# Nanobody mutations against a DUF309 protein

The target is a DUF309 domain-containing protein from Bacteroidota. Its binding site is mostly helical and mixes aromatic, aliphatic and charged side chains.

Target sequence: MKTLNDDSEFYEALQKQFPPAEWPLSLQALWYAANKNWKASHEIAQDLNTVIGSWIHAHLHRVEGDAYNAGYWYSRAKRPFAKNDFDEELHEILNYAIQVSY

Starting nanobody: ELQLVESGGGLVQAGGSLTVSCAASGYTLRFYDKGWSRQAPGKERELVAMITSGGSTKYADTVEGRFTISRDNAKNTLYLQMNSLKPEDTAMYYCVAIYTVETTNRIVELDYWGQGTQVTVSG

Predicted starting complex, target first:
Amino acid sequence: MKTLNDDSEFYEALQKQFPPAEWPLSLQALWYAANKNWKASHEIAQDLNTVIGSWIHAHLHRVEGDAYNAGYWYSRAKRPFAKNDFDEELHEILNYAIQVSY
Amino acid sequence: ELQLVESGGGLVQAGGSLTVSCAASGYTLRFYDKGWSRQAPGKERELVAMITSGGSTKYADTVEGRFTISRDNAKNTLYLQMNSLKPEDTAMYYCVAIYTVETTNRIVELDYWGQGTQVTVSG
């Protein structure tokens, strides 16, 4: 089911106090990560057994410096271990989420 | 990646005013702590004004009462209004955004910097 048409809707929602409740949990986890609430993002992502969920989970472990767990989750997401800026990777995950919804 | 581009610098006489702007692209500034740093020739960089993601402001003693930081979240833009300018305010002014995330294992702090805009105060 399509939730977002482009990333501008996501960025506009970042100004709210909470993520839109109707969003899939993957977008809610991204919302928390984009808002620098690592714990709330991780609480959602750790239970998402999807490519996007595993990629968010890997990202969060890379942010905390836990390379072992990050590597495990990058493998589950079928992605190489990322080396780019943290927010750049988060933007890539968002773009992937929007693209696969089409 | 987050990209910051400053503008609005120039030559101004002492006692005058100037506004510098920082346009961000690639990602929203809304949730960063962000601000302005300056570096005069031969001097160390000095953080002159900050605004937190929640809107709280802090100023260096050297500029407090004269400079005002503000933001426009819809335009993804940060501003510095500089009033009562003095020759010692002459510097390259840099926009800075600070990524701060507290995780279970560590606190991550990263800085993103623009290329700067020159402010020259004569007289």
């Amino acid at each position: 089911m399509k939730t977002l048409n482009d990333d501008s809707e996501f960025y506009e929602a970042l100004q709210k106090q909470f993520p839109p409740a109707e969003w899939p949990l993957s977008l809610q986890a991204l919302w928390y990560a984009a808002n620098k609430n690592w714990k709330a993002s991780h609480e959602i992502a750790q239970d998402l057994n999807t490519v996007i969920g595993s990629w968010i989970h890997a990202h969060l472990h890379r942010v905390e410096g836990d390379a072992y767990n990050a590597g495990y989750w990058y493998s589950r997401a079928k992605r190489p271990f990322a080396k780019n800026d943290f927010d750049e990777e988060l933007h890539e995950i968002l773009n992937y989420a929007i693209q696969v919804s089409y | 990646e987050l990209q910051l581009v400053e503008s609005g610098g120039g030559l101004v006489q002492a006692g005058g005013s100037l506004t510098v702007s920082c346009a961000a692209s690639g990602y929203t500034l809304r949730f960063y702590d962000k601000g302005w740093s300056r570096q005069a020739p031969g001097k160390e960089r000095e953080l002159v004004a900050m605004i937190t993601s929640g809107g709280s402001t802090k100023y260096a003693d050297t500029v407090e009462g004269r400079f005002t930081i503000s933001r426009d979240n819809a335009k993804n833009t940060l501003y510095l209004q500089m009033n009562s300018l003095k020759p010692e305010d002459t510097a390259m002014y840099y926009c800075v955004a600070i990524y701060t995330v507290e995780t279970t294992n560590r606190i991550v702090e990263l800085d993103y910097w623009g290329q700067g805009t020159q402010v020259t105060v004569s007289g």

All structures and binding effects described here come from computation, not measurement. Numbering is sequential along each chain rather than by an antibody scheme, and residues belong to the binder unless labelled as the target's. Each trial modifies the parent, the best design so far.

## Trial 1: p.Thr28Ala, p.Tyr32Trp, p.Val101Leu, p.Thr103Ser

Q: What would you expect from these mutations?

A: Expect weaker binding, so the parent stays. In it, Thr28 meets target Tyr11, Tyr32 hydrogen-bonds to target Asp87, and Val101 and Thr103 lie against target Trp38. Resizing them may spoil that fit, but the variant cannot be placed reliably.

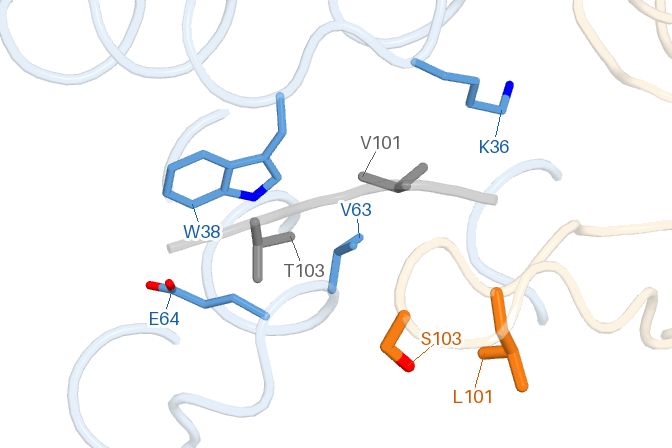
Mutations p.Val101Leu and p.Thr103Ser are overlaid on the parent's pose, with old side chains gray, new ones orange, and target Lys36, Trp38, Val63 and Glu64 blue. These views use one predicted model apiece and draw its polar contacts as dashes; the text follows the consensus of the predictions, so the two can differ.

## Trial 2: p.Thr103Lys, p.Asn105His

Q: Should this pair be avoided?

A: Yes, predicted binding drops, and the parent stays. Thr103 rests against target Trp38 and Glu64, and Asn105 hydrogen-bonds to that glutamate. Larger side chains may fit poorly here, although their arrangement is uncertain.

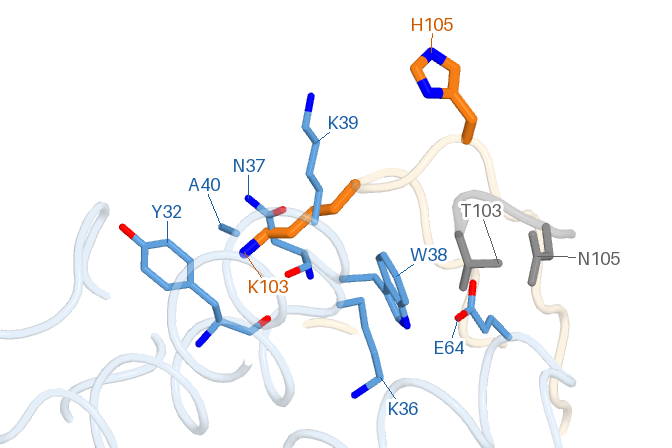
Mutations p.Thr103Lys and p.Asn105His are overlaid near target Trp38 and Glu64.

## Trial 3: p.Tyr99Trp, p.Leu110Lys

Q: Does the binder attach better after these mutations?

A: Yes, it is predicted to, and both carry forward. In CDR3, Tyr99 touches target Lys36, Phe86 and Asp87, whereas Trp99 touches target Asp87 and Leu90. Position 110 trades packing against target Phe86 for a salt bridge to target Asp85, plausibly suiting this acidic stretch.

Elsewhere, Asp33 gains a salt bridge to target Lys36 and Tyr112 a hydrogen bond to target Asp87, while Thr104 loosens from target Trp38. Neither mutation can take sole credit.

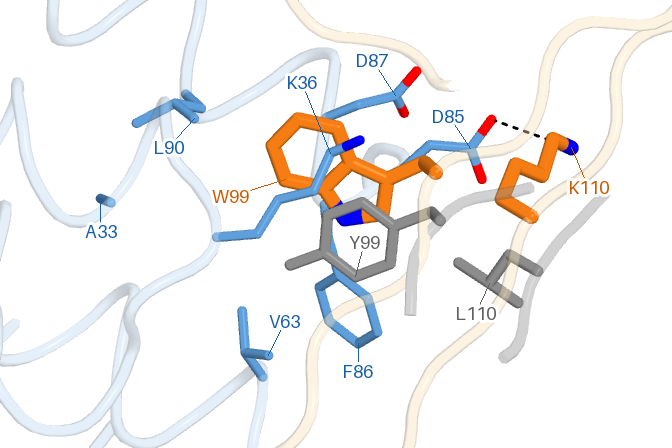
Mutations p.Tyr99Trp and p.Leu110Lys appear with target Asp85, Phe86, Asp87 and Leu90.

## Trial 4: p.Thr100Asp

Q: Does p.Thr100Asp make a worse binder than the parent?

A: Yes, far worse by prediction, so it is dropped. Thr100 only grazes target Lys36, and the variant has no dependable pose, so contacts do not explain the loss.

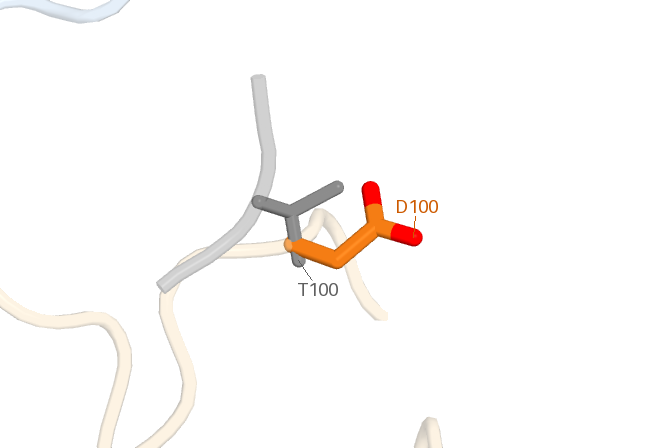
Mutation p.Thr100Asp is overlaid on the parent's pose, with no target residue close enough to draw.

## Trial 5: p.Arg106Lys, p.Tyr112Thr

Q: Which way does affinity move with this pair?

A: Predicted affinity moves sharply downward, and the parent stays. Arg106 hydrogen-bonds to the backbone of target Arg62 and Val63, and Tyr112 to target Asp87. The new contacts are unknown, but lysine lacks arginine's broad donor group and threonine lacks tyrosine's reach.

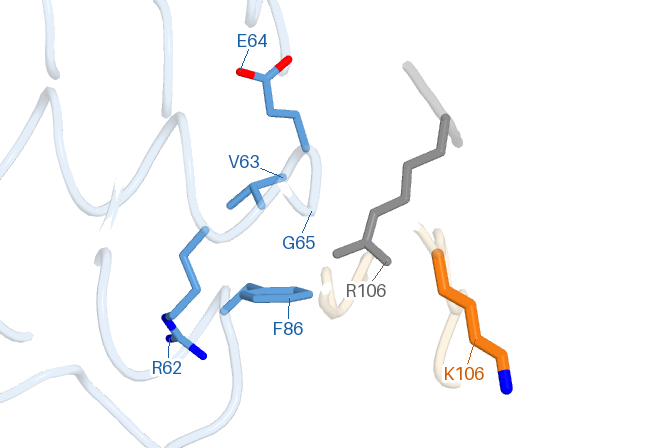
Mutation p.Arg106Lys is overlaid near target Arg62, Val63 and Glu64.

## Trial 6: p.Thr28Tyr, p.Thr103Ile, p.Thr104Ala, p.Arg106Lys

Q: How would these mutations change engagement with the target?

A: They greatly weaken modelled engagement, and none is kept. Thr28 contacts target Tyr11, Thr103 contacts target Trp38, Val63 and Glu64, and Thr104 is peripheral. Added bulk or the loss of Arg106's hydrogen bonds could be responsible, but no trustworthy structure distinguishes these possibilities.

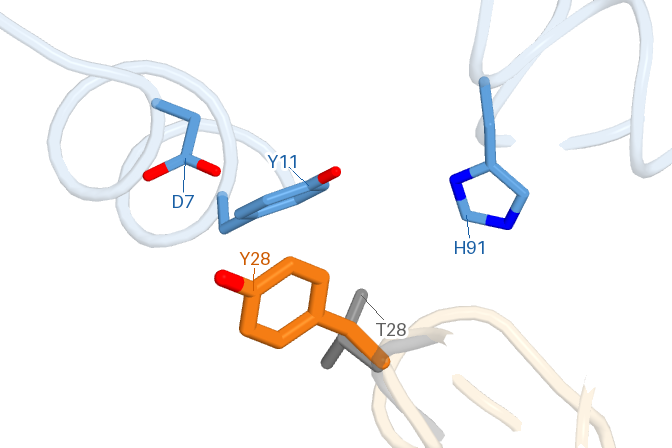
Mutation p.Thr28Tyr is overlaid near target Asp7, Tyr11 and His91.

## Trial 7: p.Tyr27Phe

Q: What would you expect from p.Tyr27Phe?

A: Expect much weaker binding, so the parent stays. Tyr27, in CDR1, lies against target Glu88 and His91. Phenylalanine removes only the hydroxyl, yet the binder's placement becomes uncertain. The parent's packing does not account for this.

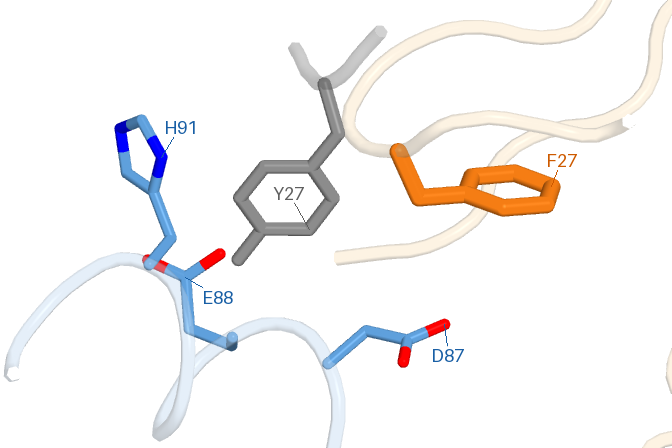
Mutation p.Tyr27Phe appears with target Asp87, Glu88 and His91.

## Trial 8: p.Phe31Tyr, p.Trp99Ile, p.Val101Met, p.Glu102Met

Q: Should this combination be avoided?

A: Yes, computed binding drops steeply, and the parent stays. Phe31 occupies a largely nonpolar patch including target Leu14, Ala34 and Leu90. Trp99 also meets that Leu90, while Val101 touches target Trp38 and Glu102 skims it. A buried hydroxyl or a lost ring might hurt, but the new geometry is unresolved.

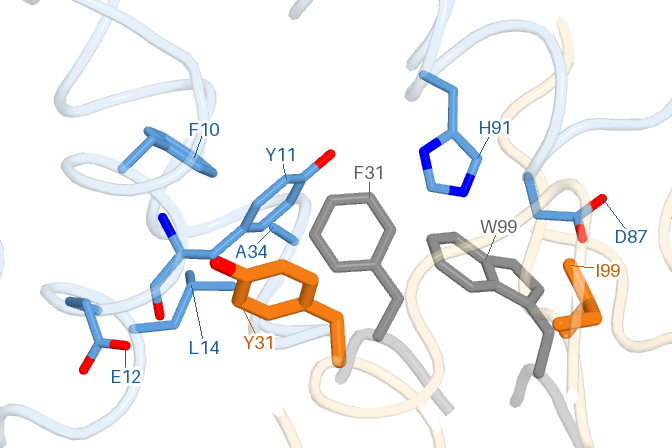
Mutations p.Phe31Tyr and p.Trp99Ile are overlaid near target Tyr11, Leu14, Asp87 and His91.

## Trial 9: p.Val101Glu, p.Arg106Tyr

Q: Does the binder attach better with this pair?

A: No, it is predicted to attach far less well, and both are dropped. Val101 sits among target Lys36, Trp38 and Val63, where a carboxylate may be costly to bury. Tyrosine probably cannot reproduce Arg106's bonds to the target backbone. No reliable pose confirms either idea.

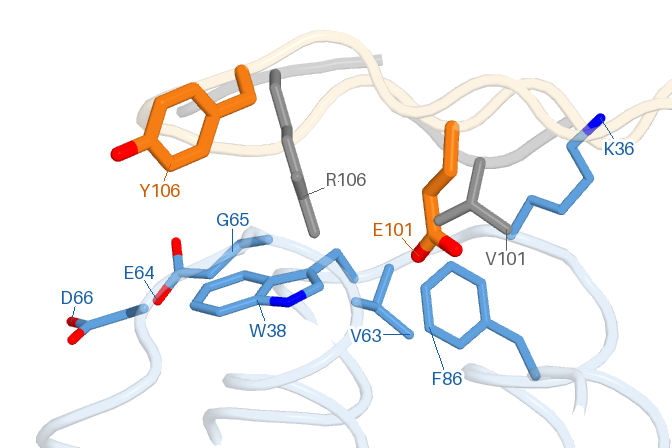
Mutations p.Arg106Tyr and p.Val101Glu appear with target Lys36, Trp38, Val63 and Glu64.

## Trial 10: p.Phe31Ile

Q: Does p.Phe31Ile make a worse binder than the parent?

A: No, it is predicted to bind far better and becomes the parent. Ile31 keeps contact with target Ala34 and His91, and its backbone still hydrogen-bonds to target Lys36. It gives up target Tyr11, Leu14 and Leu90, while neighboring Tyr32 gains packing against target His91. The smaller, still hydrophobic side chain may let CDR1 seat more comfortably, despite touching less itself.

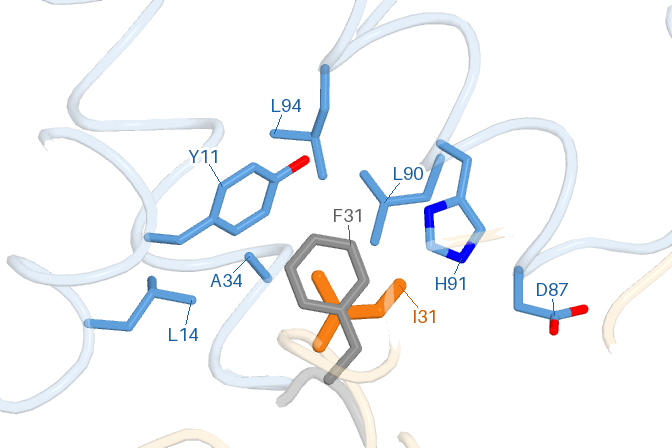
Mutation p.Phe31Ile appears with target Tyr11, Leu14, Ala34 and His91.

## Trial 11: p.Tyr27Phe, p.Thr104Pro, p.Asn105Ser, p.Lys110Glu

Q: Which way does affinity move with these mutations?

A: Steeply downward in the prediction, so the parent stays. Glutamate replaces the lysine paired with target Asp85, possibly turning attraction into repulsion. Tyr27's packing and Asn105's bond to target Glu64 could also suffer, while Thr104 has little contact to lose. The variant's own contacts are uncertain.

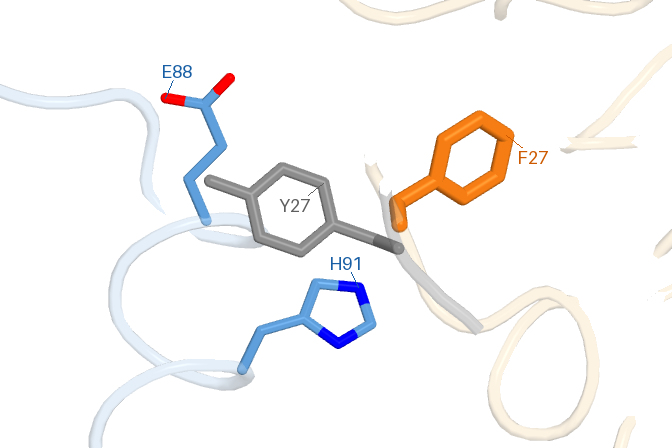
Mutation p.Tyr27Phe is overlaid near target Glu88 and His91.

## Trial 12: p.Trp99Met, p.Glu102Phe, p.Val108Trp, p.Tyr112Arg

Q: How would this set change engagement?

A: It greatly weakens predicted engagement and is discarded. Trp99 and Val108 both cover target Val63 and Phe86, Tyr112 bonds to target Asp87, and Glu102 is marginal. No credible pose emerges, perhaps because the reshaped CDR3 no longer matches this surface.

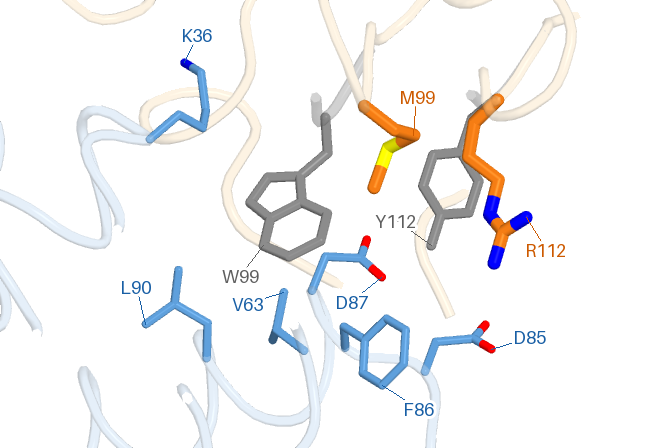
Mutations p.Trp99Met and p.Tyr112Arg are overlaid near target Val63, Phe86 and Asp87.

## Trial 13: p.Tyr27Asn

Q: What would you expect from p.Tyr27Asn?

A: Expect much weaker binding, so the parent stays. Asn27 hydrogen-bonds to target Asp7 instead of lying against target Glu88 and His91. Ile31 gains target Tyr11, but both it and Tyr32 lose target His91, and Glu1 approaches the like-charged target Asp85. The ring may help hold CDR1 in place.

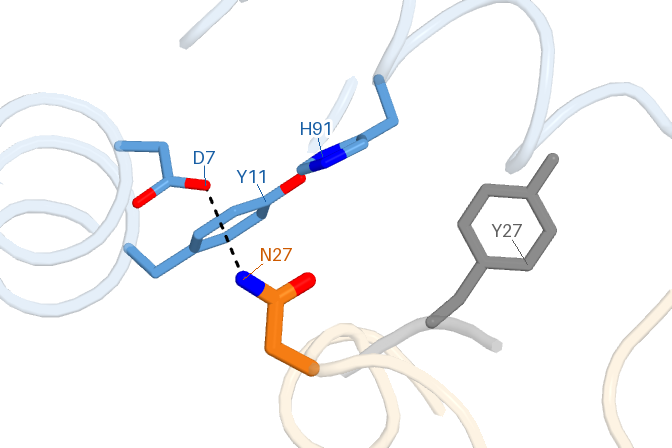
Mutation p.Tyr27Asn appears with target Asp7, Tyr11 and His91, with the parent laid onto the new pose.

## Trial 14: p.Tyr27Phe, p.Ser53Met, p.Thr104Pro, p.Asn105Thr

Q: Should this combination be avoided?

A: No, it boosts predicted binding, and all four carry forward. Phe27 retains target Glu88 and His91. In CDR2, Met53 exchanges serine's hydrogen bond to target Lys36 for packing against target Asn35 and Lys36. Pro104 settles against target Trp38, and Thr105 bonds to the backbone of target Glu64. Meanwhile, Asp33 loses its salt bridge, and Trp99 loses target Val63 and Leu90.

No single mutation earns the credit. Since p.Tyr27Phe fares badly alone in an earlier parent, its effect seems to depend on context.

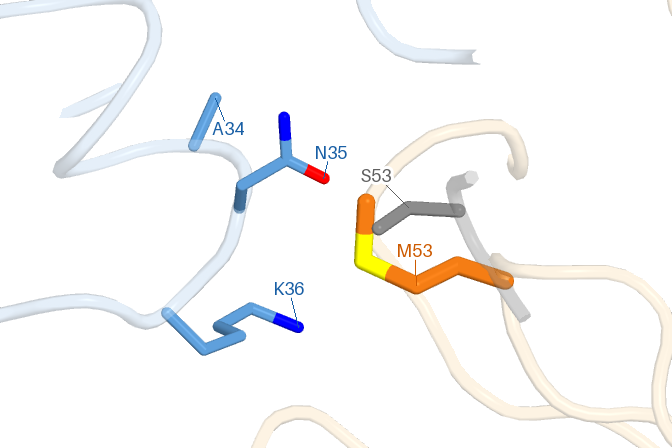
Mutation p.Ser53Met appears with target Ala34, Asn35 and Lys36.

## Trial 15: p.Ile31Phe, p.Lys58Asn, p.Trp99Tyr, p.Arg106Gly

Q: Does the binder attach better after these mutations?

A: No, modelled attachment is far poorer, and the parent stays. Phe31 reaches target Phe10 and Leu14 but loses the backbone bond to target Lys36. Tyr99 lacks tryptophan's contact with target Asp87, and Gly106 forfeits arginine's hydrogen bonds. Any of these losses may contribute, whereas position 58 makes no lasting contact either way.

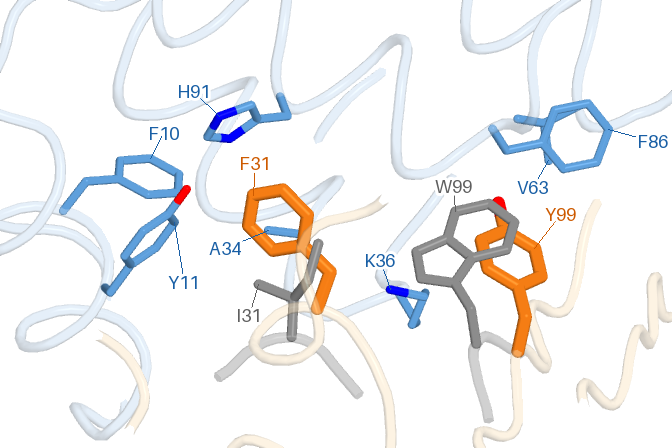
Mutations p.Ile31Phe and p.Trp99Tyr appear with target Phe10, Lys36, Phe86 and His91.

## Trial 16: p.Thr28Phe, p.Met53Ser, p.Glu102Lys, p.Arg106Gly

Q: Is this variant a worse binder than the parent?

A: Yes, far worse by computation, so it is dropped. Phenylalanine may crowd target Tyr11, serine may lose methionine's packing, and glycine removes arginine's donors. Glu102 only brushes target Trp38. Without a settled pose, the cause remains open.

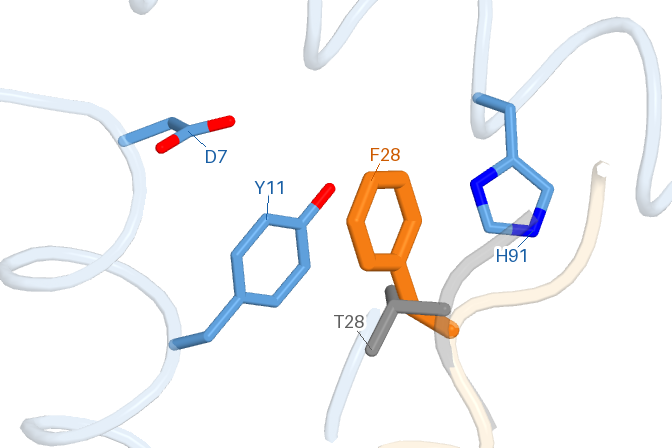
Mutation p.Thr28Phe is overlaid near target Asp7, Tyr11 and His91.

## Trial 17: p.Phe27Thr, p.Ile31Glu, p.Thr105Tyr, p.Lys110His

Q: Which way does affinity move with this set?

A: Predicted affinity falls sharply, and the parent stays. Phe27 and Ile31 both touch target His91, Thr105 bonds to the target backbone, and Lys110 pairs with target Asp85. Polar replacements in CDR1 and a mostly neutral histidine could undermine these contacts, though the new interface is undefined.

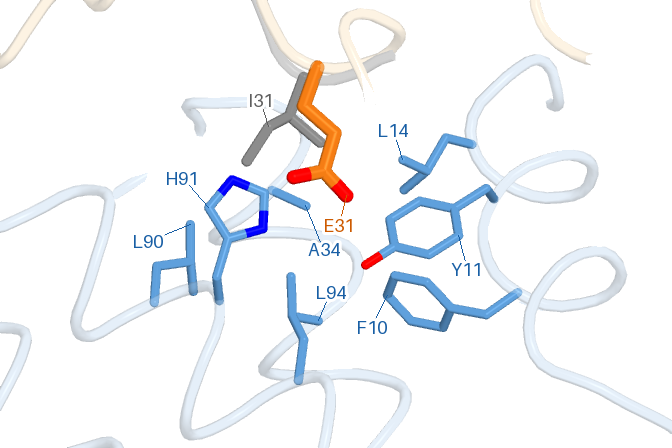
Mutation p.Ile31Glu is overlaid near target Tyr11, Leu14, Leu90 and His91.

## Trial 18: p.Thr100Pro

Q: How would p.Thr100Pro change engagement?

A: It greatly weakens computed engagement and is not kept. Thr100 hardly reaches target Lys36, and the variant cannot be positioned with confidence. Since aspartate also fares badly here, threonine may support the shape of CDR3.

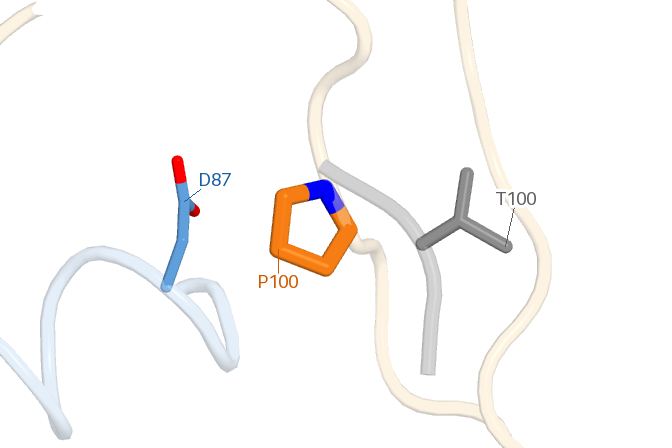
Mutation p.Thr100Pro is overlaid near target Asp87.

## The resulting design

The overall best is the trial 14 design, predicted to bind far better than the start. It carries p.Tyr27Phe, p.Phe31Ile, p.Ser53Met, p.Tyr99Trp, p.Thr104Pro, p.Asn105Thr and p.Leu110Lys.

Final sequence: ELQLVESGGGLVQAGGSLTVSCAASGFTLRIYDKGWSRQAPGKERELVAMITMGGSTKYADTVEGRFTISRDNAKNTLYLQMNSLKPEDTAMYYCVAIWTVETPTRIVEKDYWGQGTQVTVSG

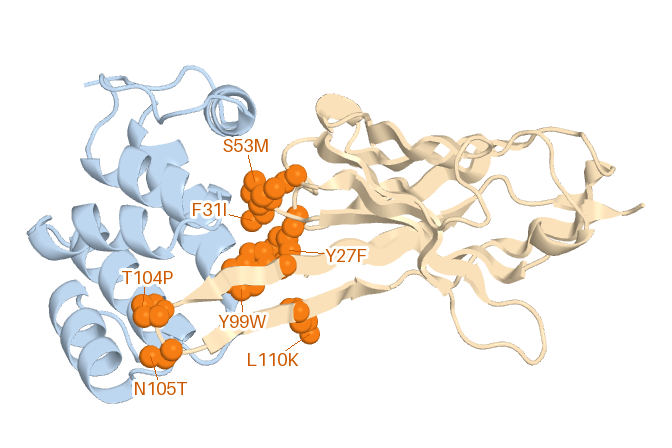
The final complex shows the target in pale blue and the binder in pale orange, with side chains that differ from the start as orange spheres.

## What this target wants

In CDR1, the predictions favor an aromatic ring at 27 against target Glu88 and His91, a small residue at 28 beside target Tyr11, and Tyr32 bonding to target Asp87 and His91. Isoleucine over phenylalanine at 31 is the one gain isolated by a single mutation.

In CDR3, they favor Trp99 and Val108 against target Phe86, and compact Val101, Thr103 and Pro104 around target Trp38. Thr105 and Arg106 hydrogen-bond to the target backbone from Arg62 to Glu64, while Lys110 and Tyr112 complement target Asp85 and Asp87. Met53 adds packing from CDR2. These preferences rest on combined mutations and are less certain individually.

The predictions disfavor aspartate or proline at 100, asparagine at 27, and p.Tyr27Phe on its own. They also disfavor every tested combination that replaces Arg106 or puts an acidic side chain at 31, 101 or 110.